# Side-chain changes in a nanobody against photoactive yellow protein

The target, bacterial photoactive yellow protein: MSKFIDPNILGKLGTLAQAEADGYPFGIVKVDESGKILLYNKYESELANVPIQTAVGKNFFTEVAICTNNRIFYGRFKEGMISGDLDIAFNYVFTYKMKPTNVVIHLYHDKGTNSNWIFVKLR

The starting nanobody (VHH): ELQLVESGGGLVQAGGSLTVSCAASGFISIIDHLGWSRQAPGKERELVAMIGREGNKIYADTVEGRFTISRDNAKNTLYLQMNSLKPEDTAMYYCVAMVLVDISDNVITYDYWGQGTQVTVSG

Backbone model:
């Protein structure tokens, strides 16, 4: 299935700051290997109705987006952390505490910077 | 053949406590989230409490601080301890299991419901 992230954006992940991330028309979340949020852009904050300052420092899967704490979404992230390879896209429906929202998810591990990313696009 | 059977409902005085139980049987290893939903006469169903595979819990604002969801893995049983009950808590309480499946990069959620157990709170 086609991944929606422009290769030029993937090439910038090592230097992507909050201000630039806030300018994109899709959700950008940077997490460490445990799922702790390091960067949470404006688009995702508005989509999830979670303030940026509330989200950063918390675990994406177990604290912020609890509907993703399942065998498939969080499970794929954990498998990627073990293998060192994560580059997968799939359709998903966000639920709980928000209206059901149809999205495309892209889970990505950037080997060059050893960083992990969750991209969210409305579909 | 996933089956959910609720029990423990009944009549209780306002301010009282009650525990409802849900016995899960069949192919339970596929369940991603277990929870309780309720429906009062003339009202829409509302999610009351949810517990995920890693034990993370979510509560509706109307019950937080009064209700506690828990799970006994040895008995495959879900519990809802309801304290400080109010007449507005009167409802049919349903056990709900959510199962997520990926079909060709399209994640779909299936809900399985029990038949419900009635809780009536007299004022």
């Amino acid at each position: 299935m086609s991944k929606f992230i422009d290769p030029n954006i993937l090439g910038k992940l090592g230097t992507l700051a909050q201000a630039e991330a806030d300018g994109y028309p899709f959700g950008i979340v940077k997490v460490d290997e445990s799922g702790k949020i390091l960067l949470y852009n404006k688009y995702e904050s508005e989509l999830a109705n979670v303030p940026i300052q509330t989200a950063v420092g918390k675990n994406f899967f177990t604290e912020v987006a609890i509907c993703t704490n399942n065998r498939i979404f969080y499970g794929r992230f954990k498998e990627g952390m073990i293998s060192g390879d994560l580059d997968i896209a799939f359709n998903y429906v966000f639920t709980y505490k928000m209206k059901p929202t149809n999205v495309v998810i892209h889970l990505y591990h950037d080997k060059g910077t050893n960083s992990n990313w969750i991209f969210v696009k409305l579909r | 053949e996933l089956q959910l059977v609720e029990s423990g409902g009944g009549l209780v005085q306002a301010g009282g406590s009650l525990t409802v139980s849900c016995a899960a049987s069949g192919f339970i290893s596929i369940i991603d989230h277990l929870g309780w939903s309720r429906q009062a006469p003339g009202k829409e169903r509302e999610l009351v409490a949810m517990i995920g595979r890693e034990g993370n819990k979510i509560y509706a604002d109307t019950v937080e601080g009064r209700f506690t969801i828990s799970r006994d893995n040895a008995k495959n049983t879900l519990y809802l301890q309801m304290n400080s009950l109010k007449p507005e808590d009167t409802a049919m309480y349903y056990c709900v299991a959510m199962v997520l499946v990926d079909i060709s990069d399209n994640v779909i959620t299936y809900d399985y419901w029990g038949q419900g157990t009635q809780v009536t709170v007299s004022g």

Numbering runs sequentially along each chain and follows no antibody scheme. All structures and outcomes here were predicted by computation, and none was measured.

The site on the target combined helical residues (I66, C67, I72, R76), a polar loop (N69, N70, R71) and a strand (F90, N91, Y92). The nanobody's CDR1 and CDR2 sat around I66, C67 and the loop, while CDR3 paired its backbone with the strand at N91. Each step was made on the working design, meaning the best variant up to that point, and compared with it.

## Step 1: I30->P and V101->T

Combining I30->P in CDR1 with V101->T in CDR3 ranked far lower, so the start remained the working design. Binder I30 had hydrogen-bonded through its backbone to target R71, while binder V101 only grazed target I72. The variant could not be placed reliably on the target. Proline restricts the backbone and lacks an amide hydrogen, which may have disturbed CDR1, but its effect was not separated from the threonine's.

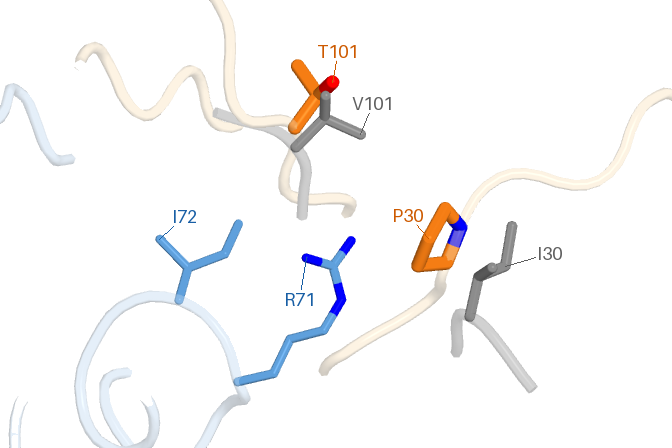
I30->P and V101->T near target R71 and I72, with old side chains in gray, new ones in orange and target residues in blue. In every panel, a dashed line is a polar contact in that particular model; the text goes by what most predictions agree on, which may be fewer bonds.

## Step 2: G52->S and E54->D

The CDR2 changes G52->S and E54->D were predicted to strengthen binding, and both were kept. Binder G52 had made no consistent contact, whereas serine packed against target N69 and hydrogen-bonded to it. Shortening binder E54 to aspartate traded a salt bridge with target K78 for another hydrogen bond to N69. Binder N56 also gained packing against target T62. An asparagine amide both donates and accepts hydrogen bonds, so short polar partners plausibly suited N69, though neither change was tested alone.

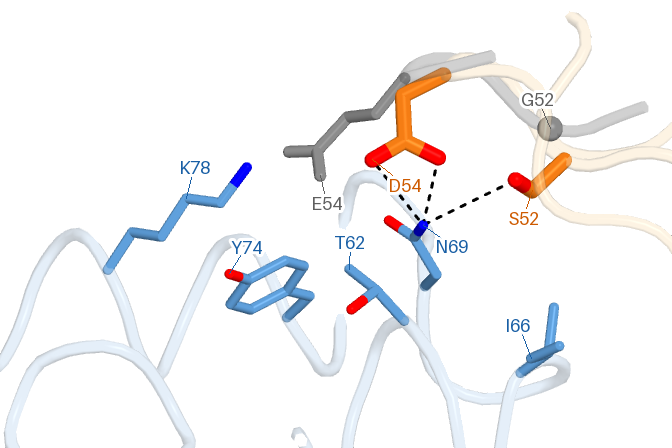
E54->D and G52->S, shown with target T62, I66, N69, Y74 and K78.

## Step 3: N56->Y

N56->Y in CDR2 gave a better predicted binder and was carried forward. The asparagine had packed against target T62 and I66, with hydrogen bonds to N69 and the T62 backbone. Tyrosine gave up those bonds and lay against T62. Elsewhere, binder H33 gained packing and a hydrogen bond with target Y96, framework L47 moved from target M98 to Y96, and binder S52 lost its packing against target N69. The gain may have come from the broad ring, from these neighbouring adjustments, or from both.

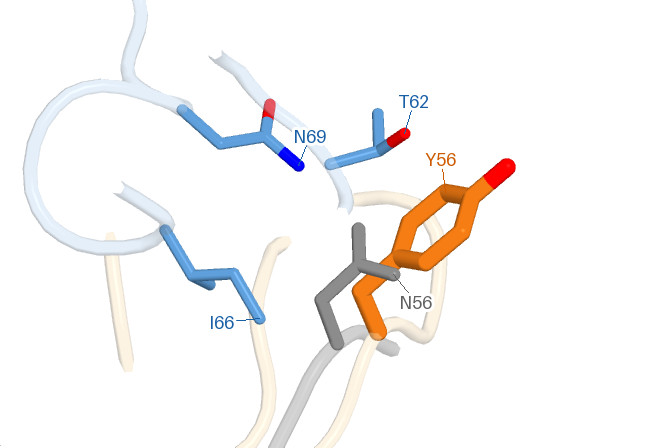
N56->Y beside target T62, I66 and N69.

## Step 4: D32->S and N106->I

Together, D32->S in CDR1 and N106->I in CDR3 were predicted to be severely damaging and were dropped. Binder D32 had rested against target N70 and held R71 through a salt bridge and a hydrogen bond to its backbone. Binder N106 had lain against target N91. No dependable pose emerged for the variant. Losing the charge opposite R71 could have mattered, as could putting a branched hydrophobic residue beside the polar N91.

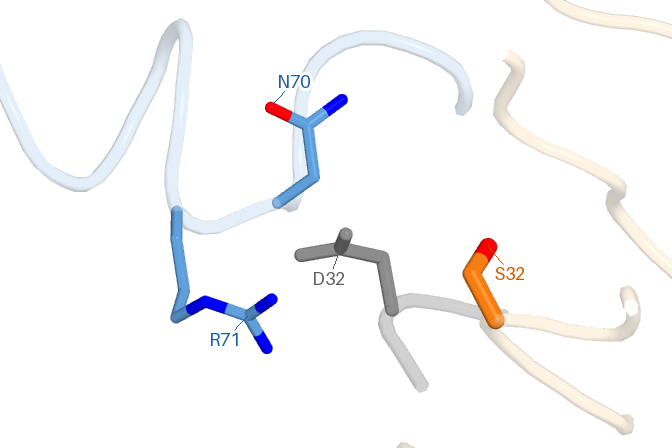
D32->S with target N70 and R71.

## Step 5: D54->A and I58->G

With D54->A and I58->G in CDR2, the variant ranked far below the working design and was set aside. Alanine lost the hydrogen bond from binder D54 to target N69. Binder I58 had packed against target I66, Y96 and K97, whereas glycine merely brushed I66 and M98. The effects reached CDR1, where H33 exchanged its hydrogen bonds to target N69 and Y96 for one to N70, and binder D32 lost its bond to the target R71 backbone. The missing polar contacts, reduced packing and glycine's flexibility could all have contributed.

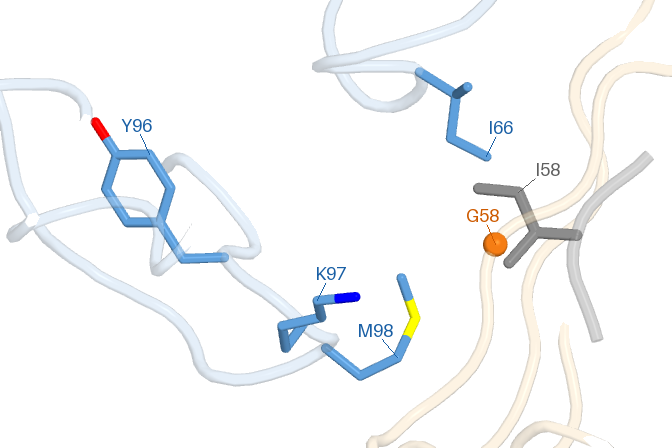
I58->G with target I66, Y96, K97 and M98.

## Step 6: V107->G

On its own, V107->G in CDR3 was predicted to destabilize the complex greatly, so valine stayed. It had nestled among target I72, F90 and Y92 while its backbone hydrogen-bonded to that of N91. The glycine variant had no trustworthy placement. Glycine can still form backbone hydrogen bonds, which suggests that the valine side chain mattered, probably by filling the hydrophobic patch and favoring an extended backbone.

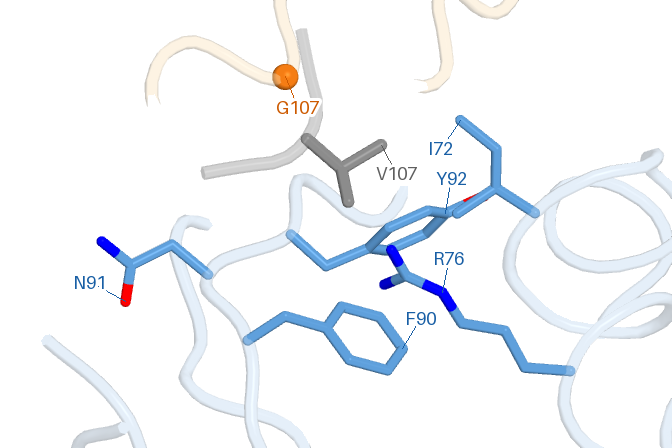
V107->G, with the variant laid onto the earlier design's pose, among target I72, R76, F90, N91 and Y92.

## Step 7: H33->N and M50->L

Pairing H33->N in CDR1 with M50->L in CDR2 produced a much poorer predicted binder, and neither was kept. Binder H33 had packed against target C67 and Y96, hydrogen-bonding to Y96 and the N69 backbone. Binder M50 had also leaned on target Y96.

The pose shifted, leaving binder N33 in marginal contact with target V93 and T95, and binder L50 against target Y92. Binder I30 and D32 lost their hydrogen bonds to target R71. The smaller asparagine and branched leucine may have been unable to support the earlier fit, although the pair leaves the main cause open.

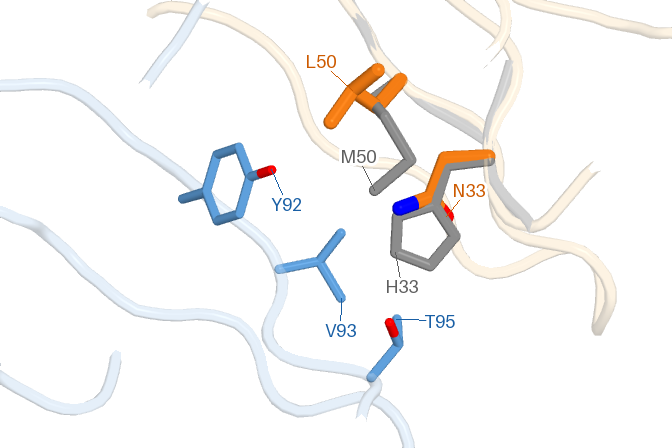
H33->N and M50->L, with the old binder laid onto the new pose, near target Y92, V93 and T95.

## Step 8: H33->F and I58->A

H33->F in CDR1 and I58->A in CDR2 ranked higher and entered the working design. Phenylalanine could not make the histidine's hydrogen bonds, but it packed against target I66, C67 and N70. Alanine kept contact with target I66 while letting go of Y96 and K97. Binder L47 and M50 both moved from target Y96 to M98, and M50 also reached target C67. Binder D32 lost its hydrogen bond to the target R71 backbone.

A reasonable reading is that nonpolar packing around target I66, C67 and M98 outweighed the lost bonds. How the two changes shared the gain is unknown.

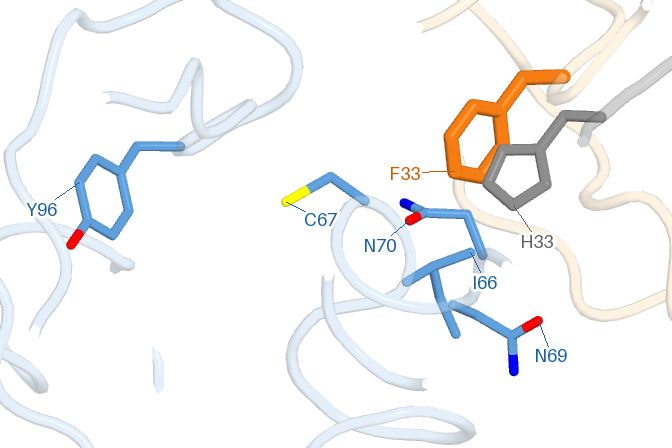
H33->F with target I66, C67, N69, N70 and Y96.

## Step 9: L100->Q

L100->Q in CDR3 was predicted to weaken binding, and leucine was retained. Leucine had packed against target Y92. Glutamine preserved that contact and added hydrogen bonds to target N70 and Y92. Binder D54 also gained a hydrogen bond to target N69, and binder D61 a salt bridge to target K97. These gains do not explain the lower rank. One possibility is that stripping water from the amide beside an aromatic ring cost more than the new bonds repaid.

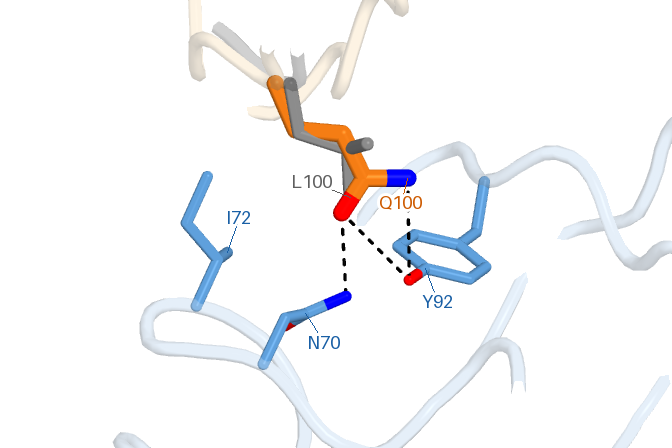
L100->Q beside target N70, I72 and Y92.

## Step 10: F33->G and K57->F

Predicted binding weakened sharply with F33->G in CDR1 and K57->F in CDR2, so the working design stood. Binder F33 had covered target I66, C67 and N70, and glycine made no lasting contact in its place. Binder position 57 only skimmed target I66 with either side chain, and binder Y56 lost its packing there. Removing the ring at 33 looks the likelier cause, although that change was not isolated.

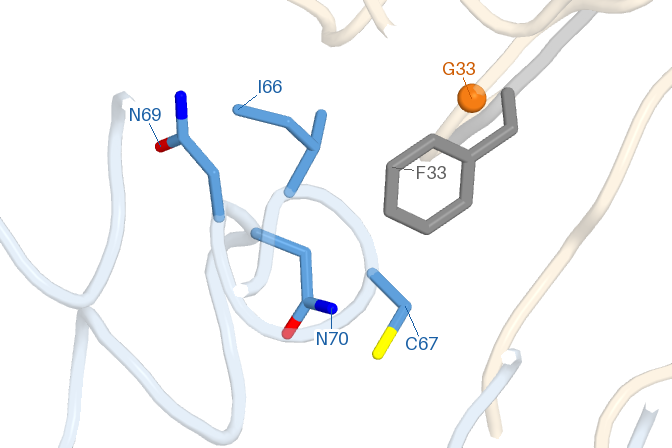
F33->G with target I66, C67, N69 and N70.

## Step 11: K57->A and D105->Y

K57->A in CDR2 with D105->Y in CDR3 was predicted to be tolerated, ranking about level with the working design, which stayed in place. Binder position 57 again hardly reached target I66. Tyrosine at 105 kept the aspartate's packing against target M1 and F90 and its backbone hydrogen bond with N91, and added contact with I88. Among other adjustments, binder D102 gained packing against target I72, while binder M50 lost it against target I66. The backbone at 105 may have mattered more than the side chain.

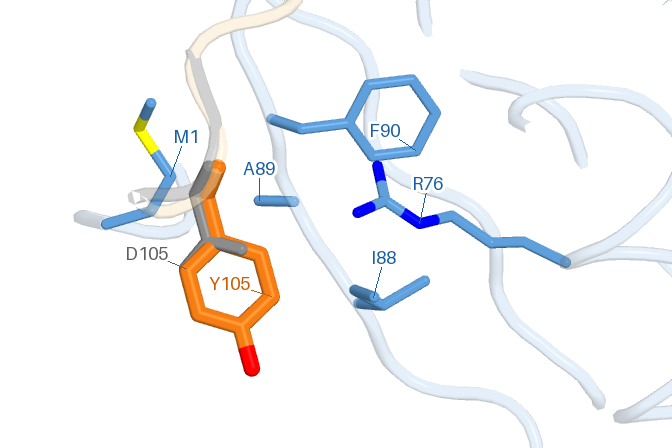
D105->Y with target M1, R76, I88, A89 and F90.

## Step 12: Y56->R and D105->H

The ranking was essentially unchanged by Y56->R in CDR2 and D105->H in CDR3, and they were not adopted. Arginine packed against target T62 and I66 as tyrosine did in the working design, presumably using its long aliphatic stem. Histidine retained the contacts with target M1, F90 and the N91 backbone, and also reached I88. Unless opposing effects cancelled, both binder positions accepted quite different chemistry when those contacts survived.

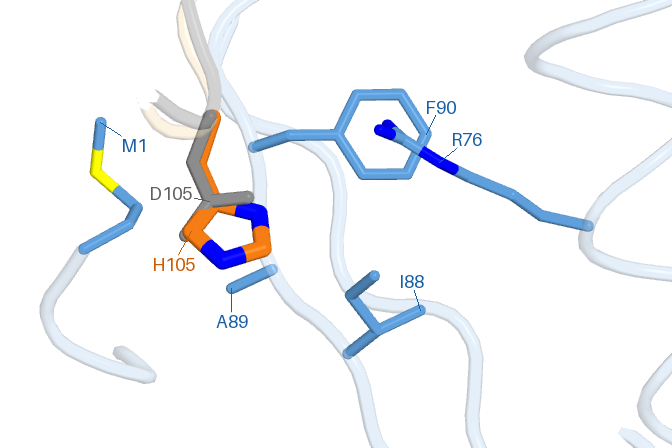
D105->H near target M1, R76, I88, A89 and F90.

## Step 13: S52->W and Y59->P

The CDR2 pair S52->W and Y59->P was predicted to be strongly destabilizing and was discarded. Binder S52 had sat against target N69, while binder Y59 had only a glancing contact with target M98. The variant's pose was too uncertain to interpret. Tryptophan may have been too large for the serine's space, or proline may have distorted the nanobody's backbone.

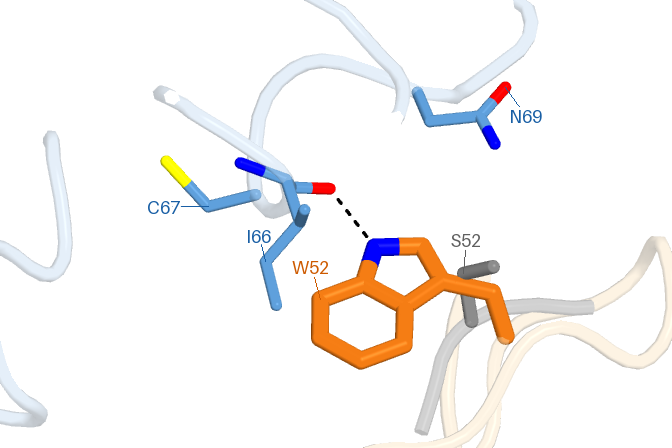
S52->W with target I66, C67 and N69.

## Step 14: D54->A

Made alone, D54->A in CDR2 ranked lower, so aspartate stayed. In this background both side chains made only faint contact with target N69, and the contacts do not account for the loss. The result suggests that this change contributed in step 5, though the working design was different then.

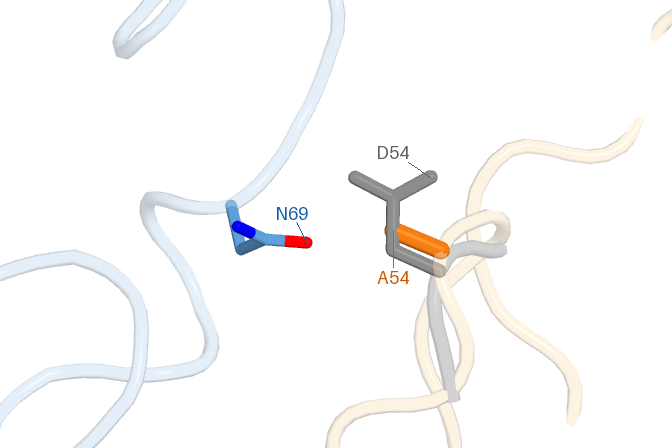
D54->A beside target N69.

## Step 15: D105->N and N106->P

A far poorer predicted binder resulted from D105->N and N106->P in CDR3, and both were dropped. Binder D105 had packed against target M1 and F90 and paired with the N91 backbone. Binder N106 had packed against target N91 and hydrogen-bonded to it. The variant gave no reliable binding geometry. Because position 105 had accepted tyrosine and histidine, proline is the stronger suspect, as it fits poorly in a paired strand.

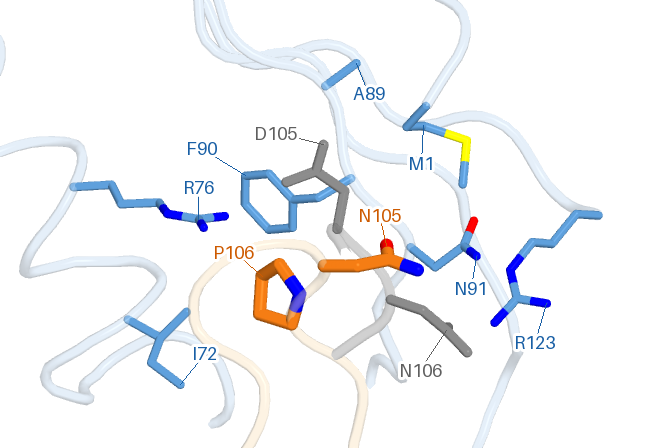
D105->N and N106->P with target M1, I72, R76, A89, F90, N91 and R123.

## The resulting design

The best design overall came from step 8 and ranked far higher than the start. It carried H33->F, G52->S, E54->D, N56->Y and I58->A.

Its sequence: ELQLVESGGGLVQAGGSLTVSCAASGFISIIDFLGWSRQAPGKERELVAMISRDGYKAYADTVEGRFTISRDNAKNTLYLQMNSLKPEDTAMYYCVAMVLVDISDNVITYDYWGQGTQVTVSG

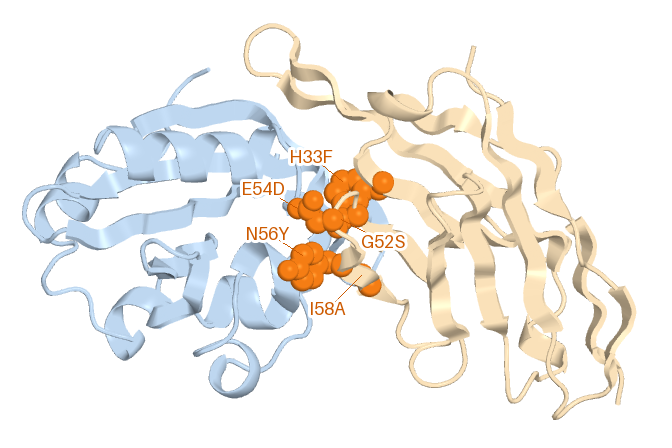
The whole final complex, with the target in pale blue, the binder in pale orange and side chains that differ from the start as orange spheres.

## What this target wants from a binder

Along the target's strand, the predictions favored a CDR3 whose backbone paired with target N91 through binder positions 105 and 107. Valine at 107, against target I72, F90 and Y92, had the clearest support from a single change, and leucine at binder 100 was preferred to glutamine. Binder N106 against target N91 and the salt bridge from binder D102 to target R76 completed this side, though neither was tested alone.

Around target I66, C67 and M98, the favored binder surface was nonpolar, with an aromatic ring at 33 supported by M50, A58 and framework L47 and A60. Near target N69, the predictions preferred short polar binder residues, S52 and D54. A large side chain at binder 56 suited target T62 and I66, with tyrosine and arginine faring similarly. Binder 105 also appeared to leave room for variation.

The predictions argued against glycine at binder 107 and alanine at 54. With less certainty, since these came in pairs, they also disfavored glycine at 33 or 58, asparagine at 33 with leucine at 50, serine at 32 with isoleucine at 106, tryptophan at 52, and proline at 30, 59 or 106. Extra hydrogen bonds did not by themselves ensure better predicted binding, so nonpolar packing and backbone pairing are the features to preserve first.